# Side chains at the interface of a minibinder and a bacterial protein

The target was a T9SS type B sorting domain-containing protein from Phaeodactylibacter luteus, or possibly one domain of it. The binding site lay along a largely hydrophobic helix near its N-terminus.

Target sequence: MPYFLTSILELMKYLWVVFALGCAWPLVASAQEGIAGRTPCDSLGMLSIALSGERCTDSVLTFSAAGLPGLQQYEWNLGDGENFSTAELQRVYPQPGLYSAVLIAIDEAGCVFSANISFEVAFCGPAGGCQYNFPNAFTPNGDGLNDTFGLLSSCPPEGYRLQVFDRWGEKVFESGNVEQAWDGRCRNRPAPAAVYFYRAAVQSPEGQGLQLKGSVTLVR

The starting binder was a helical protein of 67 residues: MTEYEKEIKKAADQLAKEDPAFDNFLRNLKKSPKLRERFMAFGRSEAENGNPEILELVEFILEYYAQ

Co-folded model of the target and the binder:
Amino acid sequence: MPYFLTSILELMKYLWVVFALGCAWPLVASAQEGIAGRTPCDSLGMLSIALSGERCTDSVLTFSAAGLPGLQQYEWNLGDGENFSTAELQRVYPQPGLYSAVLIAIDEAGCVFSANISFEVAFCGPAGGCQYNFPNAFTPNGDGLNDTFGLLSSCPPEGYRLQVFDRWGEKVFESGNVEQAWDGRCRNRPAPAAVYFYRAAVQSPEGQGLQLKGSVTLVR
Amino acid sequence: MTEYEKEIKKAADQLAKEDPAFDNFLRNLKKSPKLRERFMAFGRSEAENGNPEILELVEFILEYYAQ
Repeated sequence: MPYFLTSILELMKYLWVVFALGCAWPLVASAQEGIAGRTPCDSLGMLSIALSGERCTDSVLTFSAAGLPGLQQYEWNLGDGENFSTAELQRVYPQPGLYSAVLIAIDEAGCVFSANISFEVAFCGPAGGCQYNFPNAFTPNGDGLNDTFGLLSSCPPEGYRLQVFDRWGEKVFESGNVEQAWDGRCRNRPAPAAVYFYRAAVQSPEGQGLQLKGSVTLVR
Repeated sequence: MTEYEKEIKKAADQLAKEDPAFDNFLRNLKKSPKLRERFMAFGRSEAENGNPEILELVEFILEYYAQ
């Protein structure tokens, strides 16, 4: 049973609470004031969210309920449409950003508590930052070793373009896809064994732009 | 944009300032088609249960913040 709302802001708050708790509207509204009866819930301590682990992309973060004993029911909302009902959960974030979590918990007396937390996940990368370079030689002979020329990186780039030129300045390869490396062919023919020149633009996940250039020896 | 839609936007922006979880939700709407579908389904369910104004808010949020 929805309660009466008089402003758009109050409607927005109602919408968020009900959606965040998985459309348990009638039970959620009642639970915020106690279950079917009265409880002295205001005399209890405060629910909190404990967050452990490195706040880095692709690291495991652990969320747990803290601050109160005797909790029996849990409802987590991490803002991505997934709901969880365990006392502890683990999450991996593949992208940097500002994130949040909401926890609703019910104790053995039927009192309802809520908590939230905001946190930042950053790309932490290897020590010393992201490293990007290119090999100085490759051997496109089909043996599975050094058969292609492409980016060597410790971090996935967010922006990428590679151009390879012959000694006369003619472009022999171009790609904006880091997974597409040059196989040493030009116009469906093997390119000659020679020194080639490359230019690349690479953008790190943190938004830093790099311009790389140099030479590469195609060996047959 | 109508005056009503301006008031909806103002309310959403205010809630995002007050509640980081809501701000994060708005950001995730762009990234997740599944979240957008679930949010629309929620809005339709609210309208069927006598709360058509909630669907109006949901539709505005999806149009304005998820693009």

Binder helix 1 lay against target I8, L9, M12 and K13, and helix 2 reached M12, W16 and F19. Helix 3 covered target Y14, L15, V18 and F19, while helix 4 met L11, M12, Y14 and L15.

All structures and outcomes here came from computational prediction, and none was measured. Each round applied one or more substitutions to the reference, the best design up to that point.

## Round 1: N28L, F42W and L57V

Together, N28L, F42W and L57V made predicted binding much stronger. In helix 2, N28 had lacked a steady partner, whereas leucine lay against target Q73, E75, I104 and A105, on the target's strands. In helix 3, the larger W42 kept phenylalanine's contacts with target L15, V18 and F19 and added Y14. In helix 4, the shorter V57 retained target L11 and M12 but gave up L15.

The pose shifted, bringing binder P20 against target N77 and V102, and binder A21 against I104, while the salt bridge from binder E18 to target K13 was lost. Covering a second surface plausibly explained the gain, although no single substitution could be credited. This design became the reference.

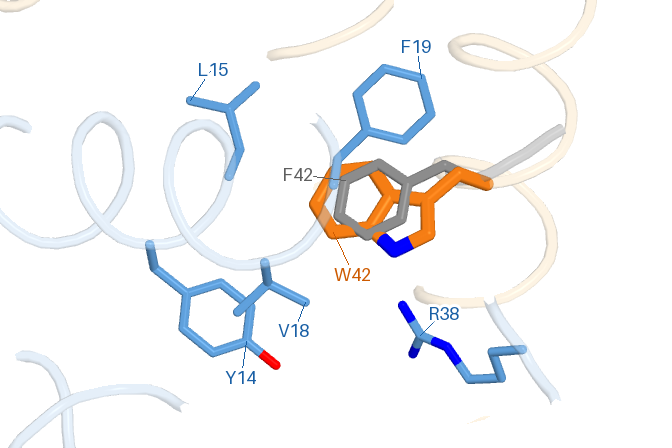
F42W near target Y14, L15, V18 and F19, with the old binder laid onto the new pose, the old side chain gray, the new one orange and target residues blue. Dashes in these pictures mark polar contacts in a single prediction; the text counts only contacts that most of the models share.

## Round 2: L35M

L35M was computed to be strongly unfavorable. In helix 3, L35 had touched both target F19 on the helix and V112 on a strand. The methionine variant could not be placed reliably, so its contacts were unknown. Leucine's branched shape may have suited this junction better than a longer, more flexible chain. The reference was kept.

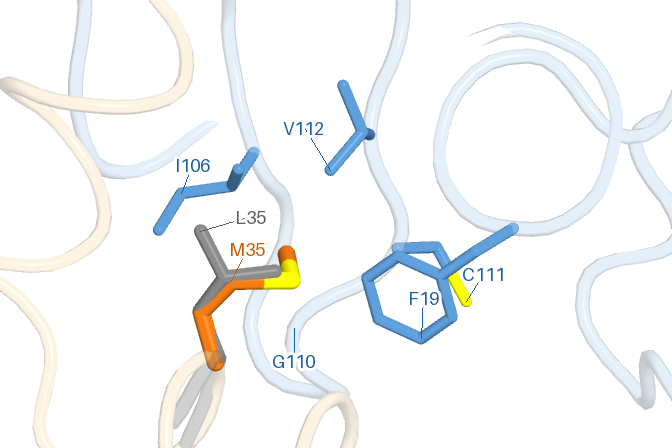
L35M near target F19 and V112, with the variant laid onto the earlier design's pose.

## Round 3: A11Y

With A11Y in helix 1, predicted binding was weaker. Alanine had fitted against target I8, L9 and M12, but tyrosine reached only I8 and L9. Binder I8 gained target M12, while binder Q14, L15 and F22 each lost a contact. The ring probably crowded the closely apposed helices, and A11 stayed.

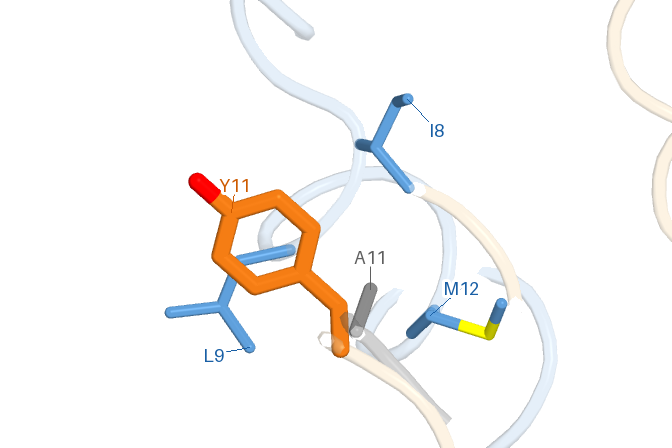
A11Y beside target I8, L9 and M12.

## Round 4: I54N

Predicted binding weakened with I54N. From helix 4, isoleucine had rested against target P2, L11 and Y14, whereas asparagine only grazed the latter two. Binder N51 also lost target P2, and binder L35 lost V112. A polar amide seemed a poor cover for this nonpolar patch, and the substitution was dropped.

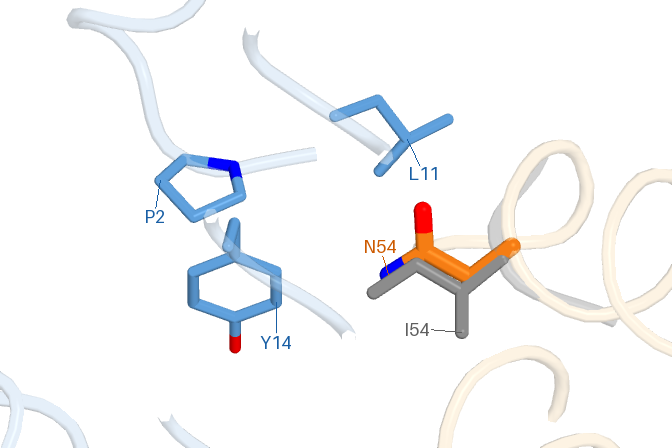
I54N beside target P2, L11 and Y14.

## Round 5: I8Y, F22R and L35Q

The combination of I8Y, F22R and L35Q was computed to be highly unfavorable. Binder I8 had met target I8, F22 had covered target M12 and W16, and L35 had joined target F19 and V112. No dependable arrangement emerged for the variant, which was discarded. Putting charged or polar groups on hydrophobic surfaces was a likely cost, but the substitutions' effects could not be separated.

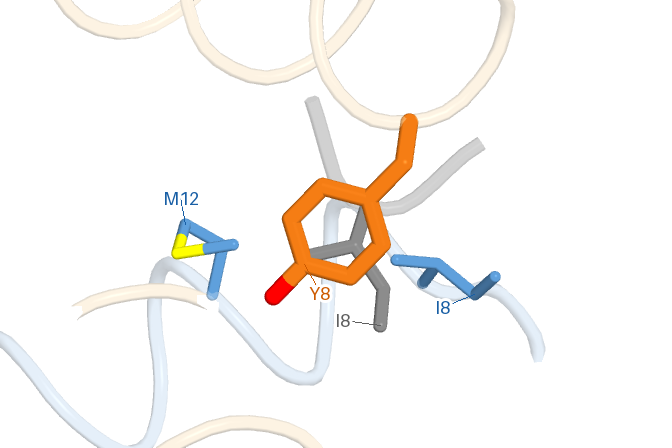
I8Y near target I8 and M12, with the variant laid onto the earlier design's pose.

## Round 6: N24H, R38I and F39M

N24H, R38I and F39M together gave far weaker predicted binding. N24, in helix 2, had hydrogen-bonded to the backbone of target E75 and V102. In helix 3, R38 had touched target F19 and bonded to the G110 backbone, while F39 had covered target L15 and F19. Isoleucine could not have supplied arginine's side-chain hydrogen bond, but with the variant's placement uncertain, the cause remained open. The reference stood.

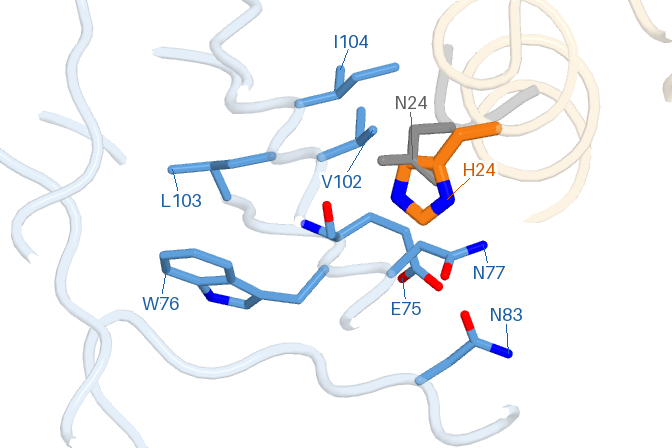
N24H near target E75, V102 and I104.

## Round 7: E18S

E18S left predicted binding about the same. Since the shift in pose, this helix 1 glutamate had only brushed target K13, and serine found no consistent partner. There was apparently little to lose, and the reference kept E18.

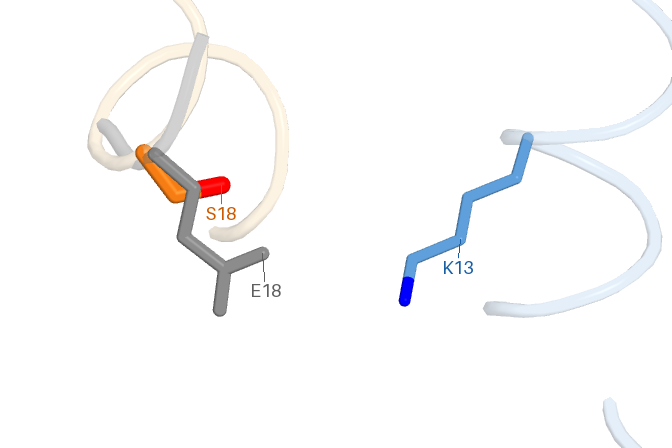
E18S near target K13.

## Round 8: Y4V

Y4V, early in helix 1, was computed to be roughly neutral. Tyrosine had leaned on target I8, which the smaller valine scarcely reached, and binder W42 lost target Y14. These contacts seemed to contribute little. The substitution was not adopted.

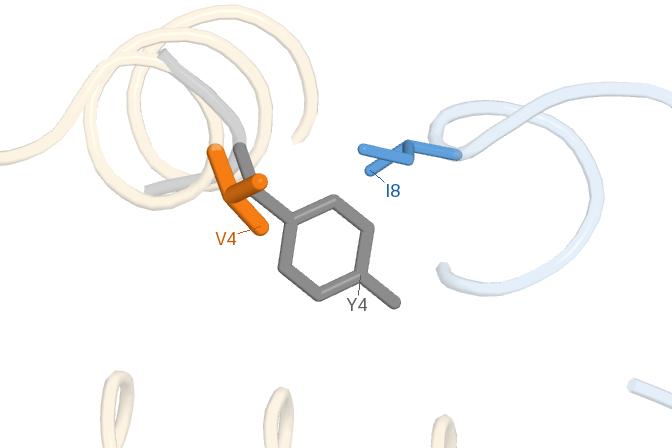
Y4V near target I8.

## Round 9: L15R

Predicted binding hardly changed with L15R in helix 1. Arginine touched target M12 and K13 as leucine had, probably through its long aliphatic stem. Elsewhere, gains included a hydrogen bond from binder E46 to target Y14, while binder D19 and F22 lost their contacts with W16. These changes may have balanced out, and L15 remained.

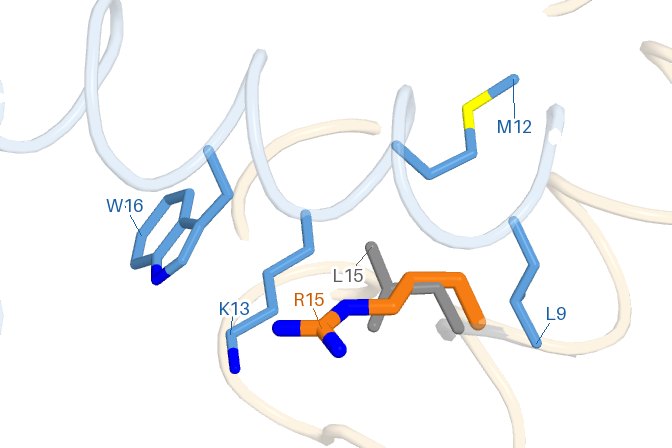
L15R among target L9, M12, K13 and W16.

## Round 10: A21Y

A21Y was computed to be unfavorable. In helix 2, alanine had sat between target W16 and I104. Tyrosine kept both, added V102, S114 and A115, and hydrogen-bonded to N116. However, binder D19 lost its hydrogen bond to target W16, binder N24 lost its bond to the V102 backbone, and binder A11 lost M12. The bulky ring may have gained its contacts by displacing its neighbors, so A21 was retained.

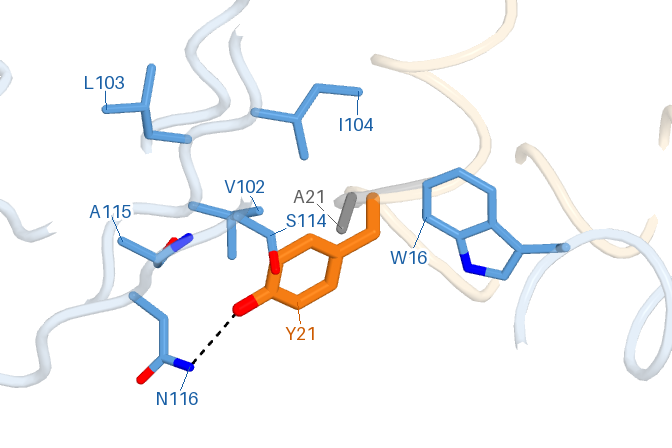
A21Y among target W16, V102, I104, S114, A115 and N116.

## Round 11: V57S

With V57S, predicted binding was essentially unchanged. Valine in helix 4 had pressed against target L11 and M12, whereas serine only skimmed them and L15. Binder I8 moved from target I8 to M12, which binder F22 lost. The contacts did not explain why this position tolerated a small polar residue. The reference kept valine.

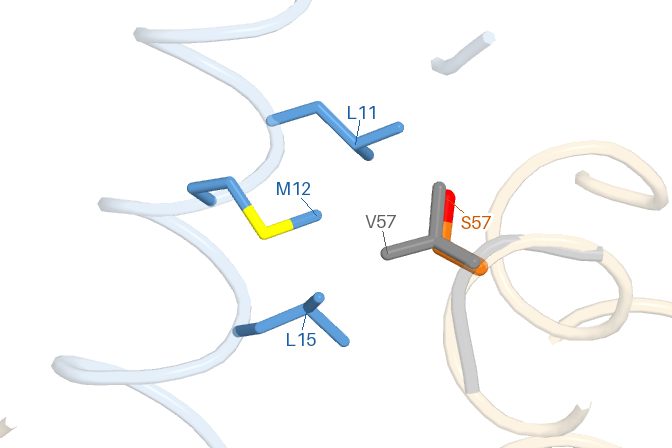
V57S near target L11, M12 and L15.

## Round 12: L15I, E18T and R38Q

Predicted binding became much weaker under L15I, E18T and R38Q. Binder I15 kept target M12 but exchanged K13 for L9, and T18 lacked even glutamate's faint contact with K13. Q38 still touched target G110, but lost F19 and hydrogen-bonded to the backbone of A109 instead of G110. Binder A11 and A12 both lost target M12.

Since position 18 had tolerated serine, a loosened helix 1 or the missing arginine seemed the likelier cause, though neither was isolated. None of these substitutions was kept.

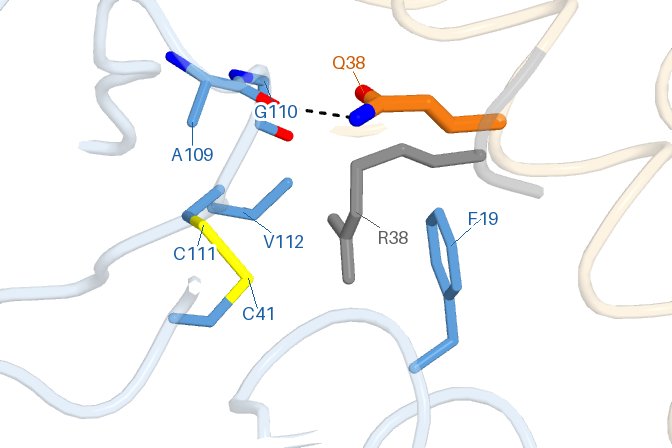
R38Q near target F19, A109 and G110.

## Round 13: I54L

I54L made no appreciable difference to predicted binding. Leucine in helix 4 kept isoleucine's contacts with target L11 and Y14 but not P2, and binder R27 gained a hydrogen bond to target N83. Set beside I54N, this suggested that nonpolar cover of L11 and Y14 mattered more than exact branching. I54 stayed.

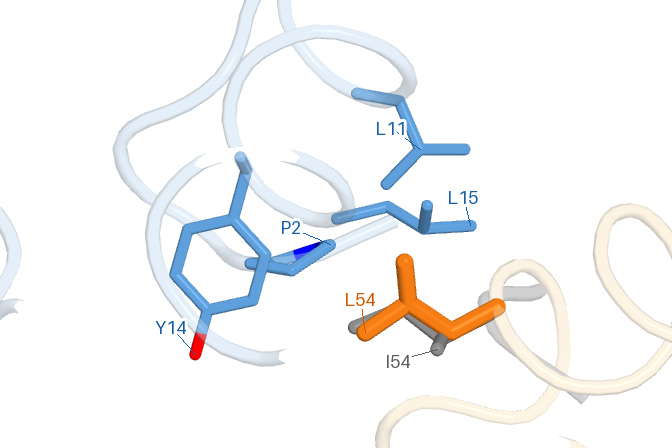
I54L beside target P2, L11, Y14 and L15.

## Round 14: E53K

The charge reversal E53K in helix 4 was computed to be about neutral. Glutamate had touched target M1 and hydrogen-bonded to its backbone, whereas lysine lay against L11. Binder V57 traded target L11 for L15, and binder I54 lost P2. The hold on the target's very tip appeared dispensable, and the reference was unchanged.

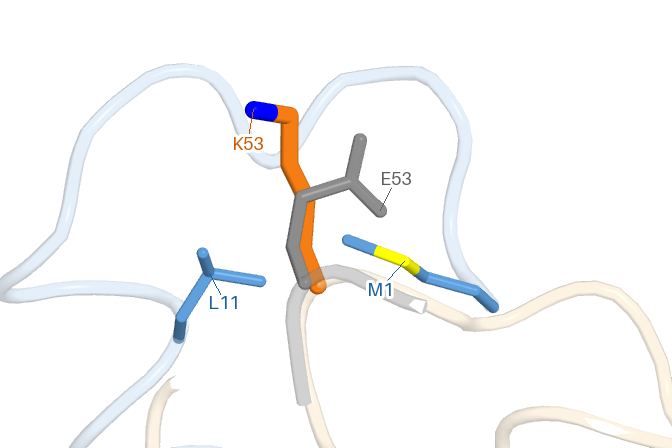
E53K near target M1 and L11.

## Round 15: A21T, L28I and K34E

A21T, L28I and K34E were jointly computed to be very unfavorable. A21 had touched target W16 and I104, L28 had rested on target Q73, E75, I104 and A105, and K34 in helix 3 had met target G110. The prediction offered no trustworthy binding mode for the variant. The β-branched threonine and isoleucine might have strained helix 2, and glutamate reversed a charge near target E108, but these explanations were untested. The set was rejected.

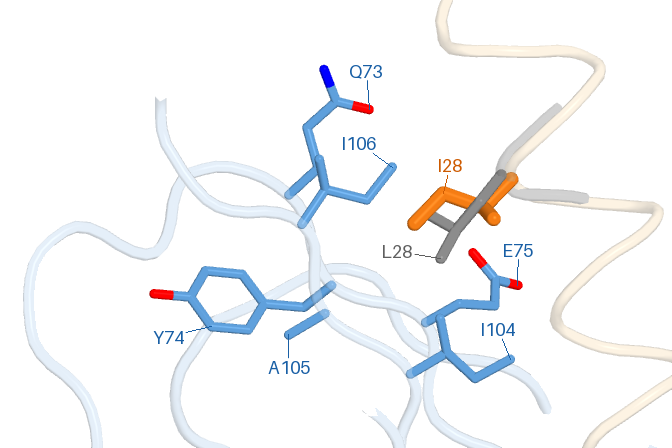
L28I near target Q73, E75, I104 and A105.

## Round 16: N24L

N24L made predicted binding stronger. Asparagine in helix 2 had touched target E75 and I104 and hydrogen-bonded to the backbone of E75 and V102. Leucine gave up those bonds but nestled against E75, W76, N77, V102 and I104, although binder P20 lost V102. Broader nonpolar burial on the strands probably outweighed the hydrogen bonds, which also carried a cost in shedding water. This design became the reference.

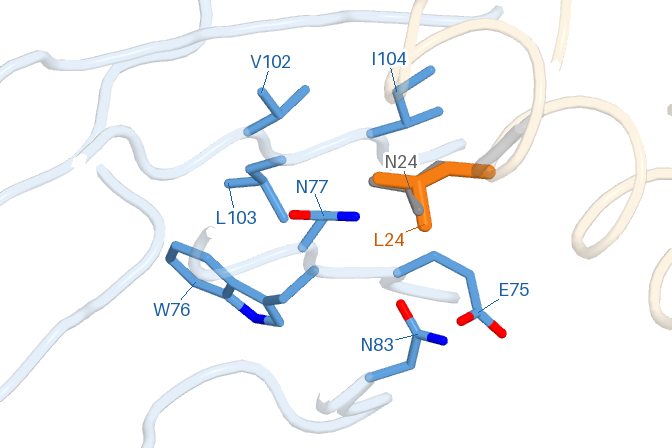
N24L among target E75, W76, N77, V102 and I104.

## Round 17: F39M

On its own, F39M was computed to be favorable. Methionine in helix 3 covered target L15 and F19, just as phenylalanine had. Binder L15 gained target W16 and binder F25 gained target L15, while binder W42 lost V18. The slimmer, more flexible side chain may have let its neighbors settle closer.

The same substitution had been part of the unfavorable set in round 6. That loss therefore probably arose from N24H, R38I or the combination, although the reference had since changed. M39 was carried forward in the new reference.

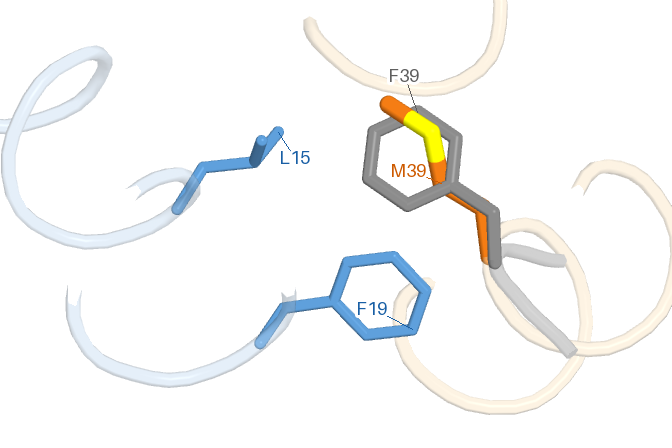
F39M beside target L15 and F19.

## Round 18: A12V

A12V weakened predicted binding. Valine in helix 1 touched target M12 as alanine had, but binder A11 and F22 lost M12, and binder L15 lost W16. The extra bulk likely held the helices apart, so A12 remained.

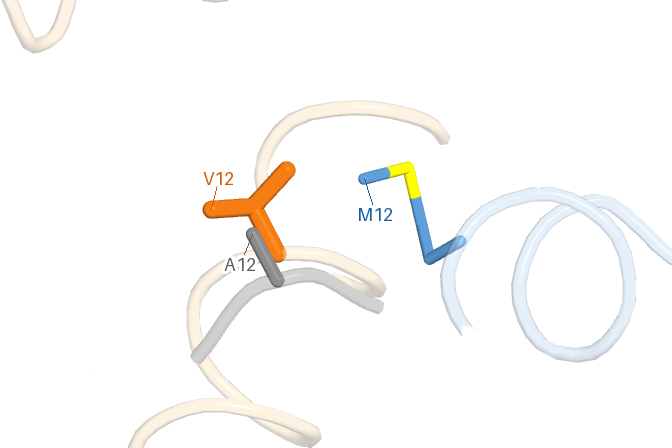
A12V beside target M12.

## The final design and what the target favored

The best design overall came from round 17. It carried N24L, N28L, F39M, F42W and L57V, with a confidently modelled interface and far stronger predicted binding than the start.

Final sequence: MTEYEKEIKKAADQLAKEDPAFDLFLRLLKKSPKLRERMMAWGRSEAENGNPEILEVVEFILEYYAQ

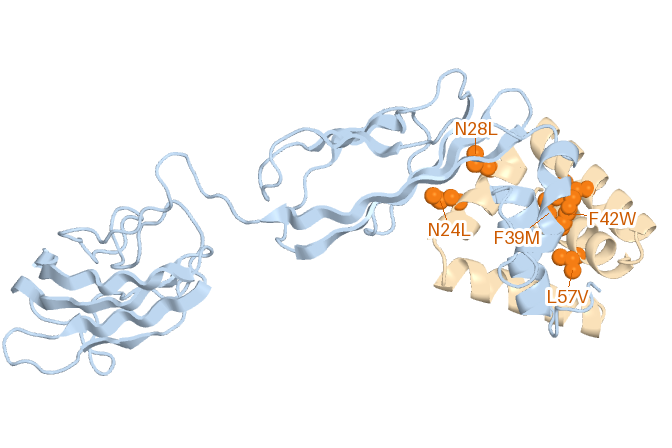
The final complex, with the target pale blue, the binder pale orange and side chains differing from the start as orange spheres.

The predictions favored a binder that held both the target's hydrophobic helix and the neighboring strands. Along the helix, binder F22, F25, M39 and W42 covered the stretch from target M12 to A20, with methionine preferred over phenylalanine at 39. Position 54 called for isoleucine or leucine against target L11 and Y14.

On the strands, the best design placed leucines at binder 24 and 28 around target E75 and I104, though only the benefit at 24 was isolated. Binder L35 linked target F19 to V112 and did not tolerate methionine. Binder R38 linked target F19 to the G110 backbone and seemed worth keeping, but was only ever replaced alongside other residues.

Binder positions 4, 15, 18, 53 and 57 each accepted a quite different side chain with little computed effect. The predictions argued against a polar residue at 54 and against enlarging the alanines at 11, 12 and 21, where a small side chain appeared to let the surrounding interface close.